Interviewer: What chemical problem does this site pose? The target is a PilZ domain-containing protein from Thalassoglobus, perhaps one domain of it.
Target sequence: MSSSSKSTSETSTPVCRRKGERSPLPVEVKILVAERAISGIVRDVTMDTKGGGHAIGISLMHFEPLSVDSEYVCQTVTQVKQLPGEFKVQVRWCRYFEDEAFVSGGIIQ
The starting binder is a nanobody, and numbering simply runs along each chain as shown.
Starting binder: QVQLQESGGGLVQPGGSLRLSCAASGTRKSWLLWGWYRQAPGKERELVASIFGYWGPFYAESVEGRFTISRDNVKNTLYLQMNSLKPEDTAMYYCRDAMHSSWGQGTQVTVSS

Predicted starting complex, target first:
């Protein structure tokens, strides 16, 4: 699979330098924010190359901002092998994109 | 509220093609997270393909290269072109607008000789 989009420079450090492999994983999630759930989609995950092949990093696309350094409970809408049905994400960065869309990167706890 | 109507399912031979449509109506802020799910008998519902704004379509590994998701912004319609169909693609296919937590009623796709 080739993603040939070489658009736009990464001008800040919203993406940490990770050594793990990123894998596309189009999974819809609910992100629990206070008493609400917001919709999002997992874009990709980073798999643990040392600890037995579970996801340790994640990027999410969503439609309300998330706070950096906060933890959020996420629930998959459908089950996939790479993620538990419910998991926590510590958000490491969150960027506004366009059309009320945001992208976040984080660590799965 | 958003209402979704799927169509285009049917019976087809292995190797055949179908095109599913999902017409959306009602009040909507954005069409950025819109996709197709499927559920085979005795199995859990799974994502097939999804559109997310400018980041392009996402596909389940099992359908990549064979299925193409697209949308028509004028008609507010989401499409799923399914080529090279296999018996394993037999399922009820559902349209979902995640922004409004809406599901369609589903359209049956059956691939058998």
């Amino acid at each position: 699979m080739s993603s040939s989009s070489k658009s736009t420079s990464e001008t800040s450090t919203p993406v940490c330098r990770r050594k793990g492999e990123r894998s596309p994983l189009p999974v819809e999630v609910k992100i629990l924010v206070a008493e609400r759930a917001i919709s999002g989609i997992v874009r990709d995950v980073t798999m643990d190359t040392k600890g037995g092949g579970h996801a340790i990093g994640i990027s999410l696309m969503h439609f309300e901002p998330l706070s950096v350094d906060s933890e959020y409970v996420c629930q998959t809408v459908t089950q996939v092998k790479q993620l538990p049905g419910e998991f926590k994400v510590q958000v490491r960065w969150c960027r506004y994109f366009e059309d009320e869309a945001f992208v976040s990167g984080g660590i799965i706890q | 509220q958003v209402q979704l109507q799927e169509s285009g399912g049917g019976l087809v031979q292995p190797g055949g093609s179908l095109r599913l449509s999902c017409a959306a109506s009602g009040t909507r802020k954005s069409w950025l997270l819109w996709g197709w799910y499927r559920q085979a008998p005795g199995k859990e519902r799974e994502l097939v393909a999804s559109i997310f704004g400018y980041w392009g379509p996402f596909y389940a590994e099992s359908v990549e290269g064979r299925f193409t998701i697209s949308r028509d912004n004028v008609k507010n319609t989401l499409y799923l072109q399914m080529n090279s169909l296999k018996p394993e693609d037999t399922a009820m296919y559902y349209c979902r607008d995640a922004m409004h937590s809406s599901w369609g009623q589903g359209t049956q796709v059956t691939v058998s000789s």

Designer: The site mixes oil and charge. Strands and loops present proline, valine, isoleucine and phenylalanine beside acidic residues, with lysines close by. A binder has to cover the greasy part without stranding charges. Everything here is computed, structures and outcomes alike: the verdicts come from how a model scores the interface, not from a measurement. Whether any candidate really binds is unknown.

Interviewer: The first candidate pairs W55N in CDR2 with A98R in CDR3. What do the old residues do?

Designer: In the baseline, W55 lies against the target's M61, F97 and V103. A98 sits on the target's E28, and its backbone hydrogen-bonds to S39. The pair is disfavored by the calculation, so the baseline stands. The model settles on no clear placement for N55 or R98. Perhaps the long, charged arginine suits A98's spot poorly, but the pair can't be split.

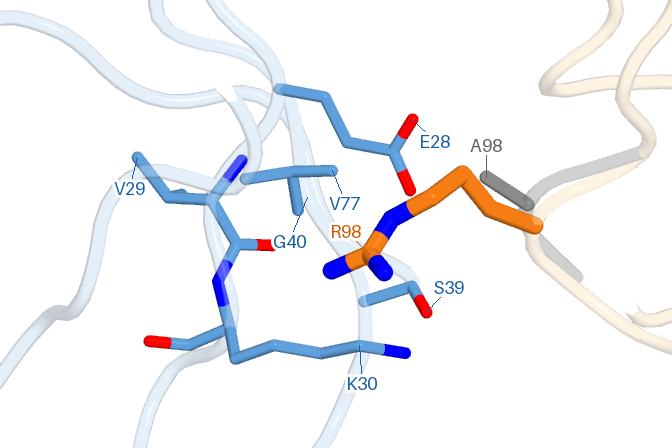
A98R beside the target's E28, K30 and S39, with the old side chain gray, the new one orange and target residues blue. Throughout, dashed lines are the polar contacts of just the one model drawn; the text goes by what most predictions agree on, which may be fewer bonds.

Interviewer: Next is L32A, alone, in CDR1. What is at stake?

Designer: L32 rests on the target's F63 and D99. The calculation is indifferent to its loss, and the baseline stays. A32 has no lasting contact with the target, so the leucine's bulk seems to matter little in this pose.

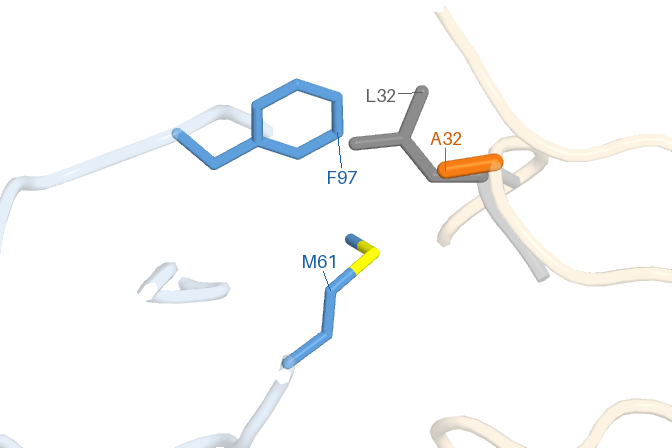
L32A, with the target's M61 and F97.

Interviewer: Then W55G and Y59M together, both in CDR2?

Designer: W55 still covers M61, F97 and V103, while Y59 only grazes the target's P26. This candidate is favored by the calculation and becomes the baseline. Neither G55 nor M59 holds a steady contact. The binder shifts, though, and its L33 now reaches the target's V27. That may help, but the contacts don't fully explain the gain.

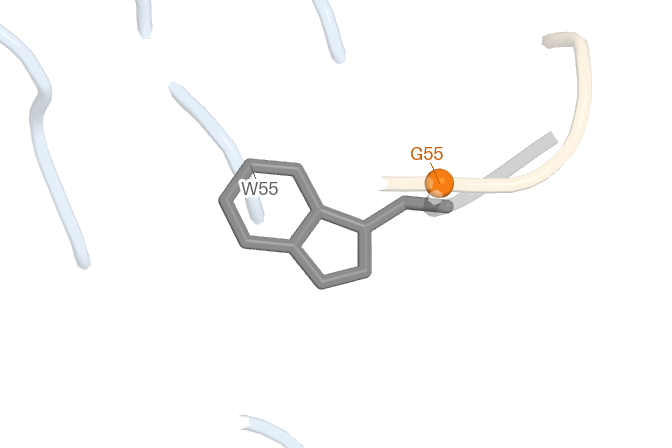
W55G, where no target residue is close enough to be drawn.

Interviewer: F52L trims an aromatic ring in CDR2. What does F52 touch now?

Designer: In the shifted pose, it lies on the target's P26 and R43. The calculation favors the mutation, and L52 joins the baseline. Leucine keeps both contacts and adds the target's I41, although A98 loses its own contact there. The likely reason is that a smaller aliphatic side chain suits this greasy patch.

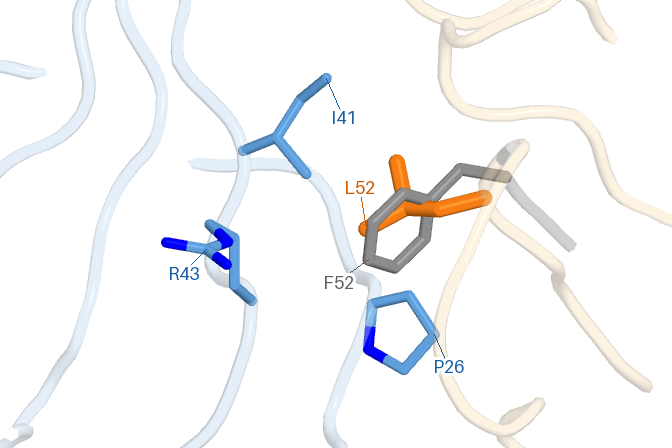
F52L against the target's P26, I41 and R43.

Interviewer: Now Y54G with G56V, again in CDR2?

Designer: Y54 stacks its bulk on the target's F97, and G56 just brushes P24 and P26. Together the mutations are disfavored by the calculation, leaving the baseline unchanged. V56 gains P24, but G54 touches nothing steadily. K29 also loses D99, and L52 loses I41. Losing the tyrosine's aromatic surface is a plausible cost, though not an isolated one.

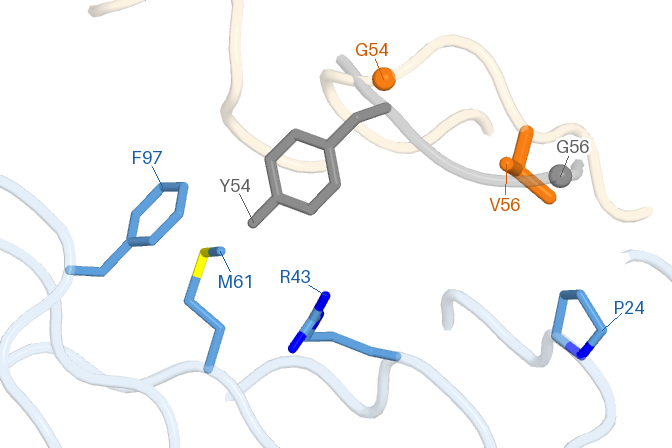
Y54G and G56V, with the target's P24, R43, M61 and F97.

Interviewer: K29Y and L33A both fall in CDR1. What would they replace?

Designer: K29 lies along the target's D99. L33 sits among P26, V27, E28 and I41. This candidate is strongly disfavored by the calculation, so both old residues remain. The model gives no trustworthy placement for either replacement. One mutation removes a positive charge near an acid and the other removes greasy bulk; either could hurt, and this candidate can't say which.

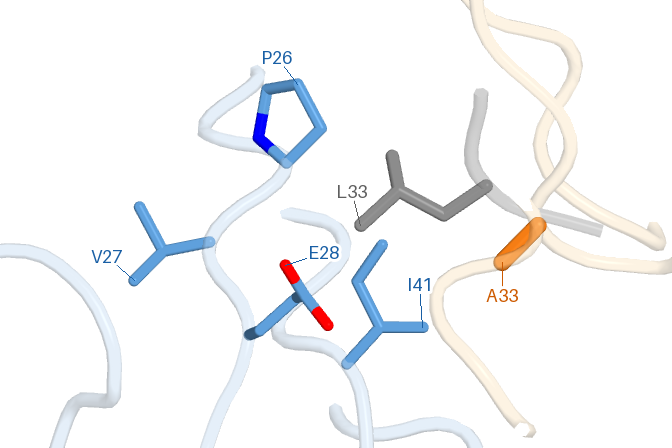
L33A, with the target's P26, V27, E28 and I41.

Interviewer: What about making position 33 larger, with L33Y, alongside A98G?

Designer: L33 has the same four neighbors, and A98 rests on the target's E28. The calculation disfavors the pair, and the baseline holds. Y33 keeps P26, E28 and I41 but loses V27, while G98 hardly reaches E28. R96 picks up E28, yet L32 loses F63 and L52 loses I41. Tyrosine may be too big for the leucine's place, but glycine arrives with it.

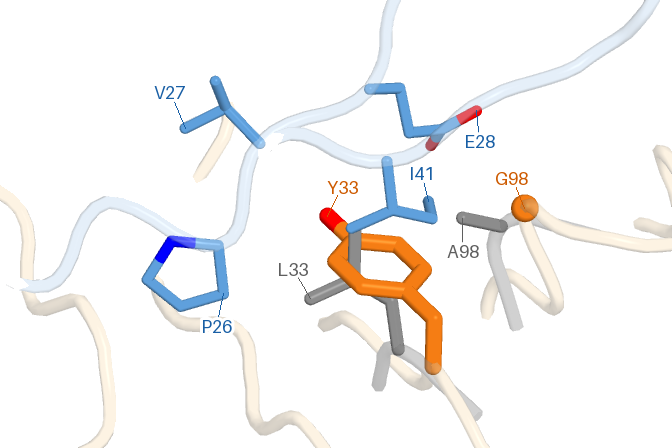
L33Y and A98G near the target's P26, V27, E28 and I41.

Interviewer: S50R puts a long, charged side chain in CDR2. What does the serine do?

Designer: Its side chain hydrogen-bonds to the backbone of the target's P26. The mutation is strongly disfavored by the calculation, and S50 stays. R50 has no reliable modelled position. As the only change, it suggests that a small polar residue fits here and a bulky charged one does not.

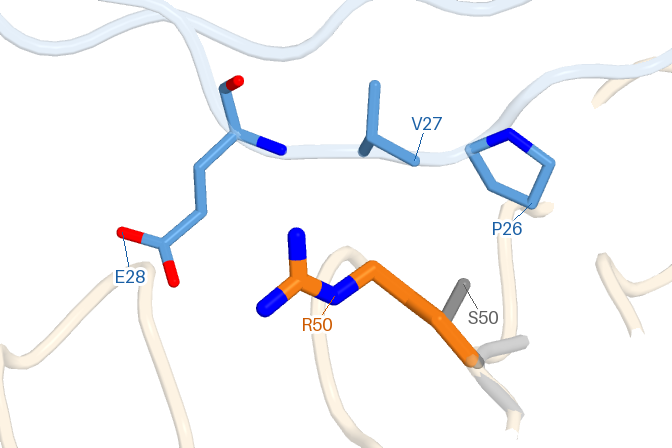
S50R, with the target's P26, V27 and E28.

Interviewer: L33Q is close to leucine in size but polar. Does that work?

Designer: The leucine it replaces touches P26, V27, E28 and I41. Alone, L33Q is disfavored by the calculation, so L33 is kept. Q33 holds only P26 and I41, and the pose shifts. L47 gains P26, but S50 loses its hydrogen bond and L52 loses I41 and R43. A polar side chain is probably a poor match for this greasy pocket.

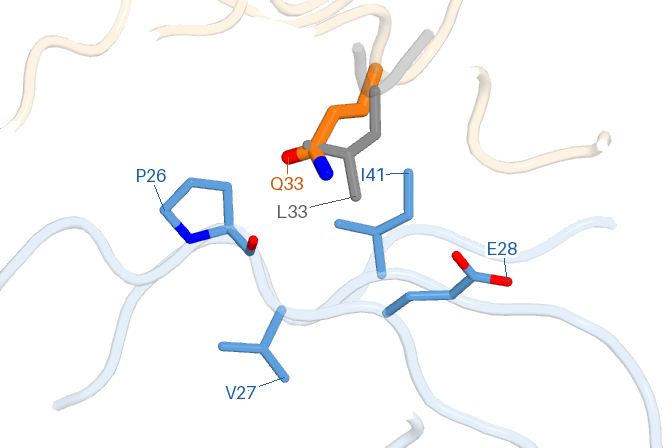
L33Q among the target's P26, V27, E28 and I41.

Interviewer: Three mutations next: W31K in CDR1, with G56I and F58I in CDR2?

Designer: W31 has no steady contact in this baseline, G56 skims P24 and P26, and F58 lies on the target's L25 and P26. The trio is disfavored by the calculation and is dropped. K31 and I56 find no lasting partner, and I58 keeps only P26. The pose moves, costing K29 its contact with D99 and Y54 its contact with F97. Losing the ring at 58 may contribute, but three changes blur the cause.

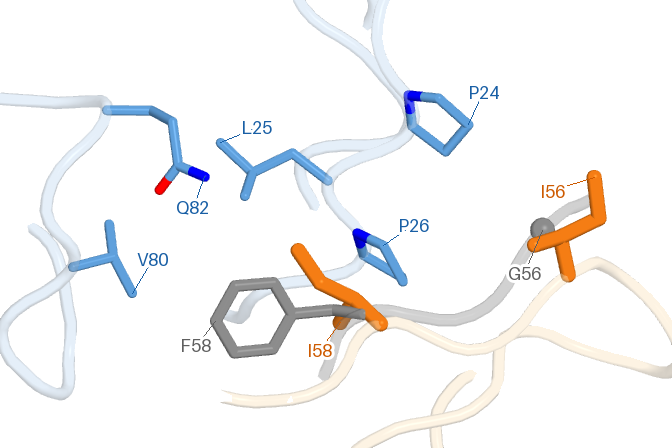
G56I and F58I, with the target's P24, L25, P26, V80 and Q82.

Interviewer: F58Y keeps a ring there, and A98V comes with it. What is the verdict?

Designer: F58 starts on L25 and P26, and A98 on E28. The pair is favored by the calculation, and both mutations enter the baseline. Y58 keeps its partners and adds the target's V27 and V80; V98 stays on E28. Elsewhere L32 loses F63 and L33 loses E28. The wider reach of Y58 is a likely reason, though V98 may share the credit.

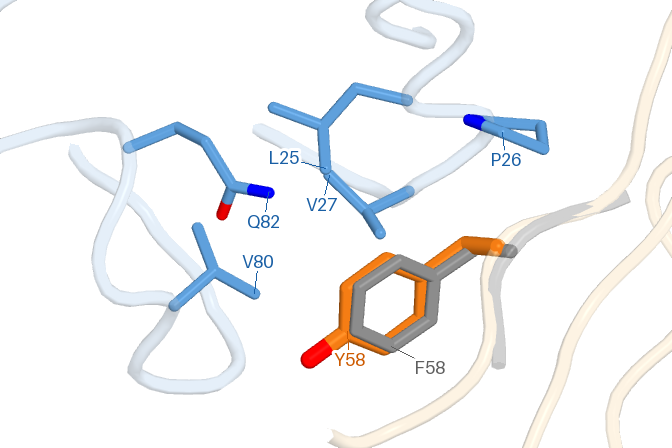
F58Y against the target's L25, P26, V27 and V80.

Interviewer: Next, G53I in CDR2 and M99R in CDR3?

Designer: G53 touches nothing steadily, while M99 rests on the target's F63. The calculation sees no real difference, so neither is carried forward. I53 stays idle. R99 keeps F63, and its side chain hydrogen-bonds to the backbone of D99. After a shift in pose, K29 pairs with the target's E100 and L32 regains F63. Why these extra contacts bring no predicted gain is unclear.

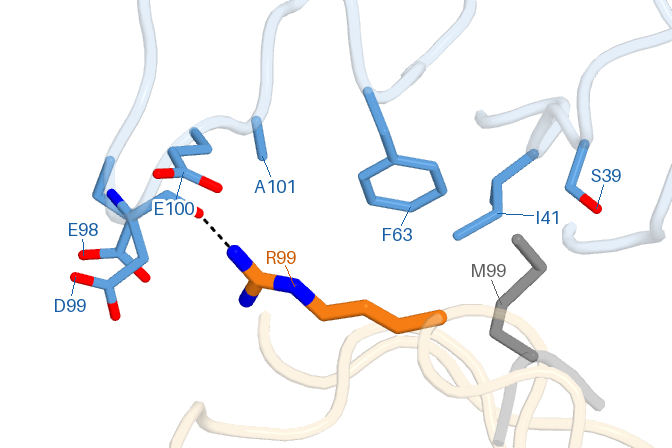
M99R, with the target's F63, E98, D99 and E100.

Interviewer: K29Y returns, this time alone. What does the lysine hold?

Designer: It forms a salt bridge with the target's D99. The mutation is strongly disfavored by the calculation, and K29 remains. Y29 finds no steady contact. Tyrosine carries no positive charge to answer the acid, which is the simplest explanation.

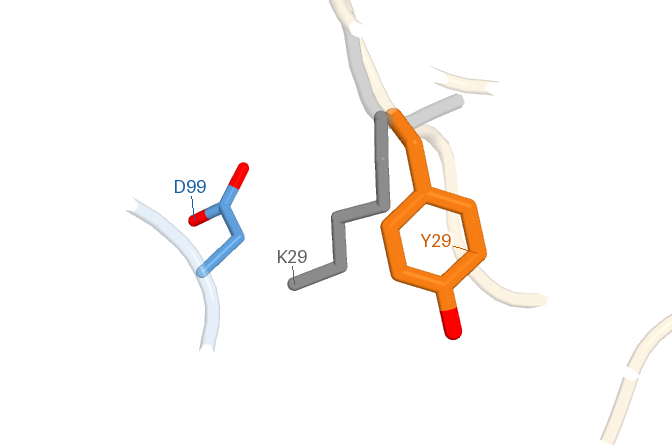
K29Y beside the target's D99.

Interviewer: Then L33A, G53I and M99R together?

Designer: L33 now covers P26, V27 and I41; G53 is idle and M99 sits on F63. The trio is disfavored by the calculation, and the baseline survives. A33 only skims I41. I53 reaches F97, and R99 adds a salt bridge with D99 to its F63 and backbone contacts. But S50 loses its bond to P26 in the shifted pose. G53I with M99R was neutral, so the addition of L33A, with its lost bulk, is the likely problem.

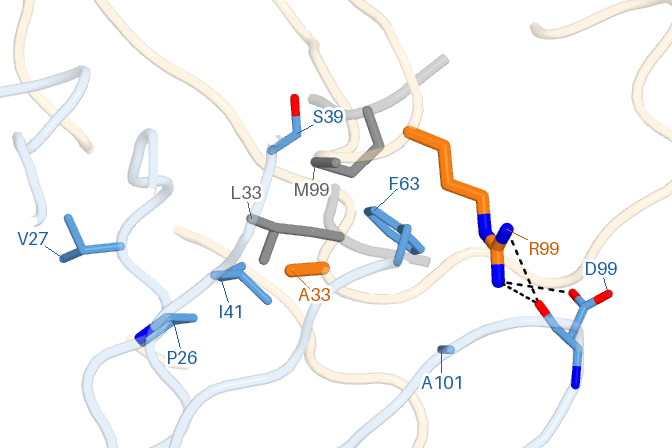
L33A and M99R, with the target's P26, V27, I41, F63 and D99.

Interviewer: And L33A with M99R, leaving G53 alone?

Designer: The old contacts are the same: L33 on P26, V27 and I41, M99 on F63. This version is also disfavored by the calculation, and the baseline doesn't move. A33 keeps only I41. R99 holds F63 and the backbone of D99, and S30 leans on D99. Contacts at the acidic edge don't seem to repay the greasy surface lost at 33.

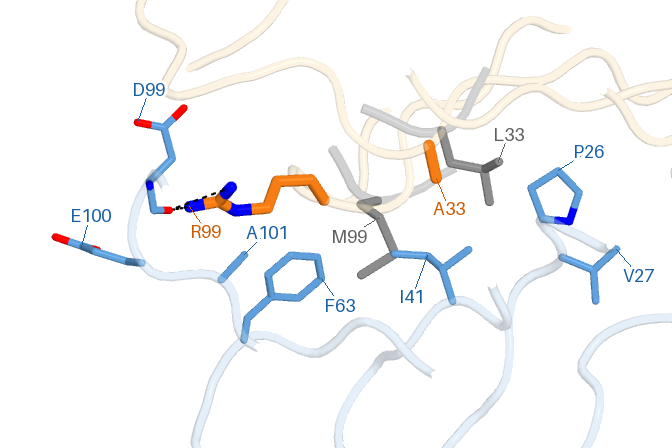
L33A and M99R, with the target's P26, V27, I41, F63, D99 and E100.

Interviewer: W31N and Y58L shrink two aromatics. What do those touch?

Designer: W31 now covers the target's M61, F63 and A101, and Y58 spans L25, P26, V27 and V80. The pair is strongly disfavored by the calculation, so both aromatics stay. Neither N31 nor L58 gets a dependable placement. Lost aromatic surface is a reasonable suspicion, with the blame unassigned.

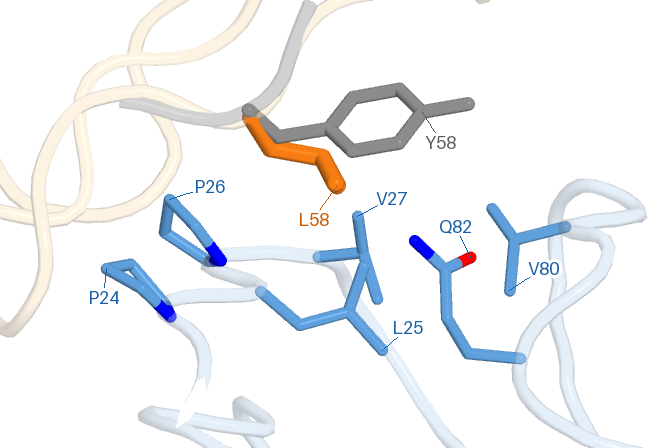
Y58L, with the target's L25, P26, V27 and V80.

Interviewer: L33I is a subtle change. It comes with Y54H?

Designer: L33 touches P26, V27 and I41; Y54 lies on F97. Even so, the calculation strongly disfavors the pair, and the baseline is kept. I33 holds I41 and gains M61 but drops P26 and V27. H54 keeps F97 and hydrogen-bonds to E98. The pose shifts, S50 loses P26, and Y58 loses L25. Isoleucine's different shape may not suit the pocket, but histidine could matter too.

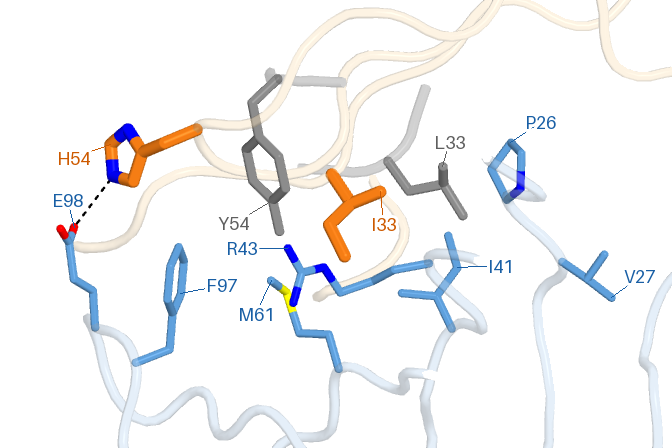
L33I and Y54H, with the target's P26, V27, I41, M61, F97 and E98.

Interviewer: Now S30R in CDR1, P57A in CDR2 and M99R in CDR3?

Designer: S30 hydrogen-bonds to the target's E98, P57 barely meets P24 and P26, and M99 sits on F63. The trio is favored by the calculation and becomes the baseline. R30 forms a salt bridge with E98. R99 keeps F63, pairs with E98 and D99, and hydrogen-bonds to their backbones. K29 reaches E100, L32 regains F63 and L33 regains E28. Positive charge facing acids is the likely reason, but the trio shares the credit.

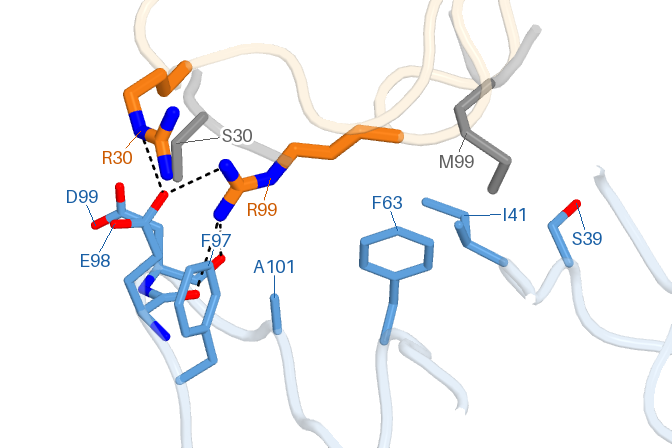
S30R and M99R, with the target's F63, E98 and D99.

Interviewer: So which candidate ends up best?

Designer: That one, and the calculation strongly favors it over the starting binder. It carries S30R, F52L, W55G, P57A, F58Y, Y59M, A98V and M99R.
Final binder: QVQLQESGGGLVQPGGSLRLSCAASGTRKRWLLWGWYRQAPGKERELVASILGYGGAYMAESVEGRFTISRDNVKNTLYLQMNSLKPEDTAMYYCRDVRHSSWGQGTQVTVSS

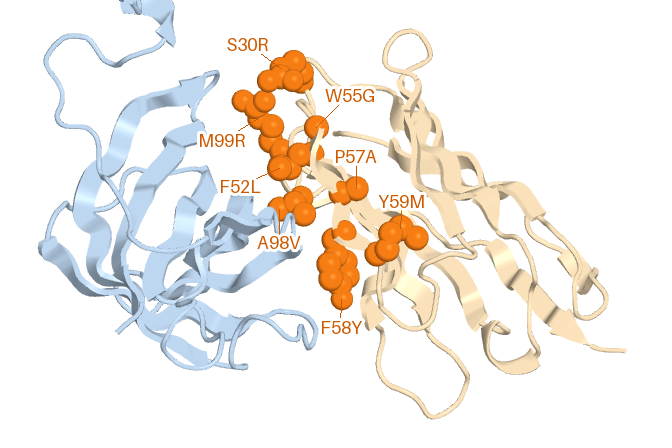
The whole final complex, target pale blue and binder pale orange, with the side chains that differ from the start as orange spheres.

Interviewer: What does this target want from a binder?

Designer: The predictions favor a greasy center with a positive rim. Leucine at 33 is the core: alanine, tyrosine, glutamine and isoleucine all fare worse there, though only glutamine was tried alone. Leucine at 52 beats phenylalanine on its own. At 58, keep an aromatic, preferably tyrosine; isoleucine and leucine appear only in disfavored combinations. W31 and Y54 also look worth keeping, on similarly shared evidence.

At the rim, K29 should stay positive to meet D99 and E100. Arginines at 30 and 99 appear to suit E98 and D99 when combined, but M99R with G53I was neutral. Keep S50 small and polar. At 98, valine appears in a favored pair, while arginine and glycine appear in disfavored ones.

Avoid polar or undersized residues at 33, bulk at 50, and loss of charge at 29. Contact counts alone mislead: W55G, with Y59M, gave up contacts and was still favored.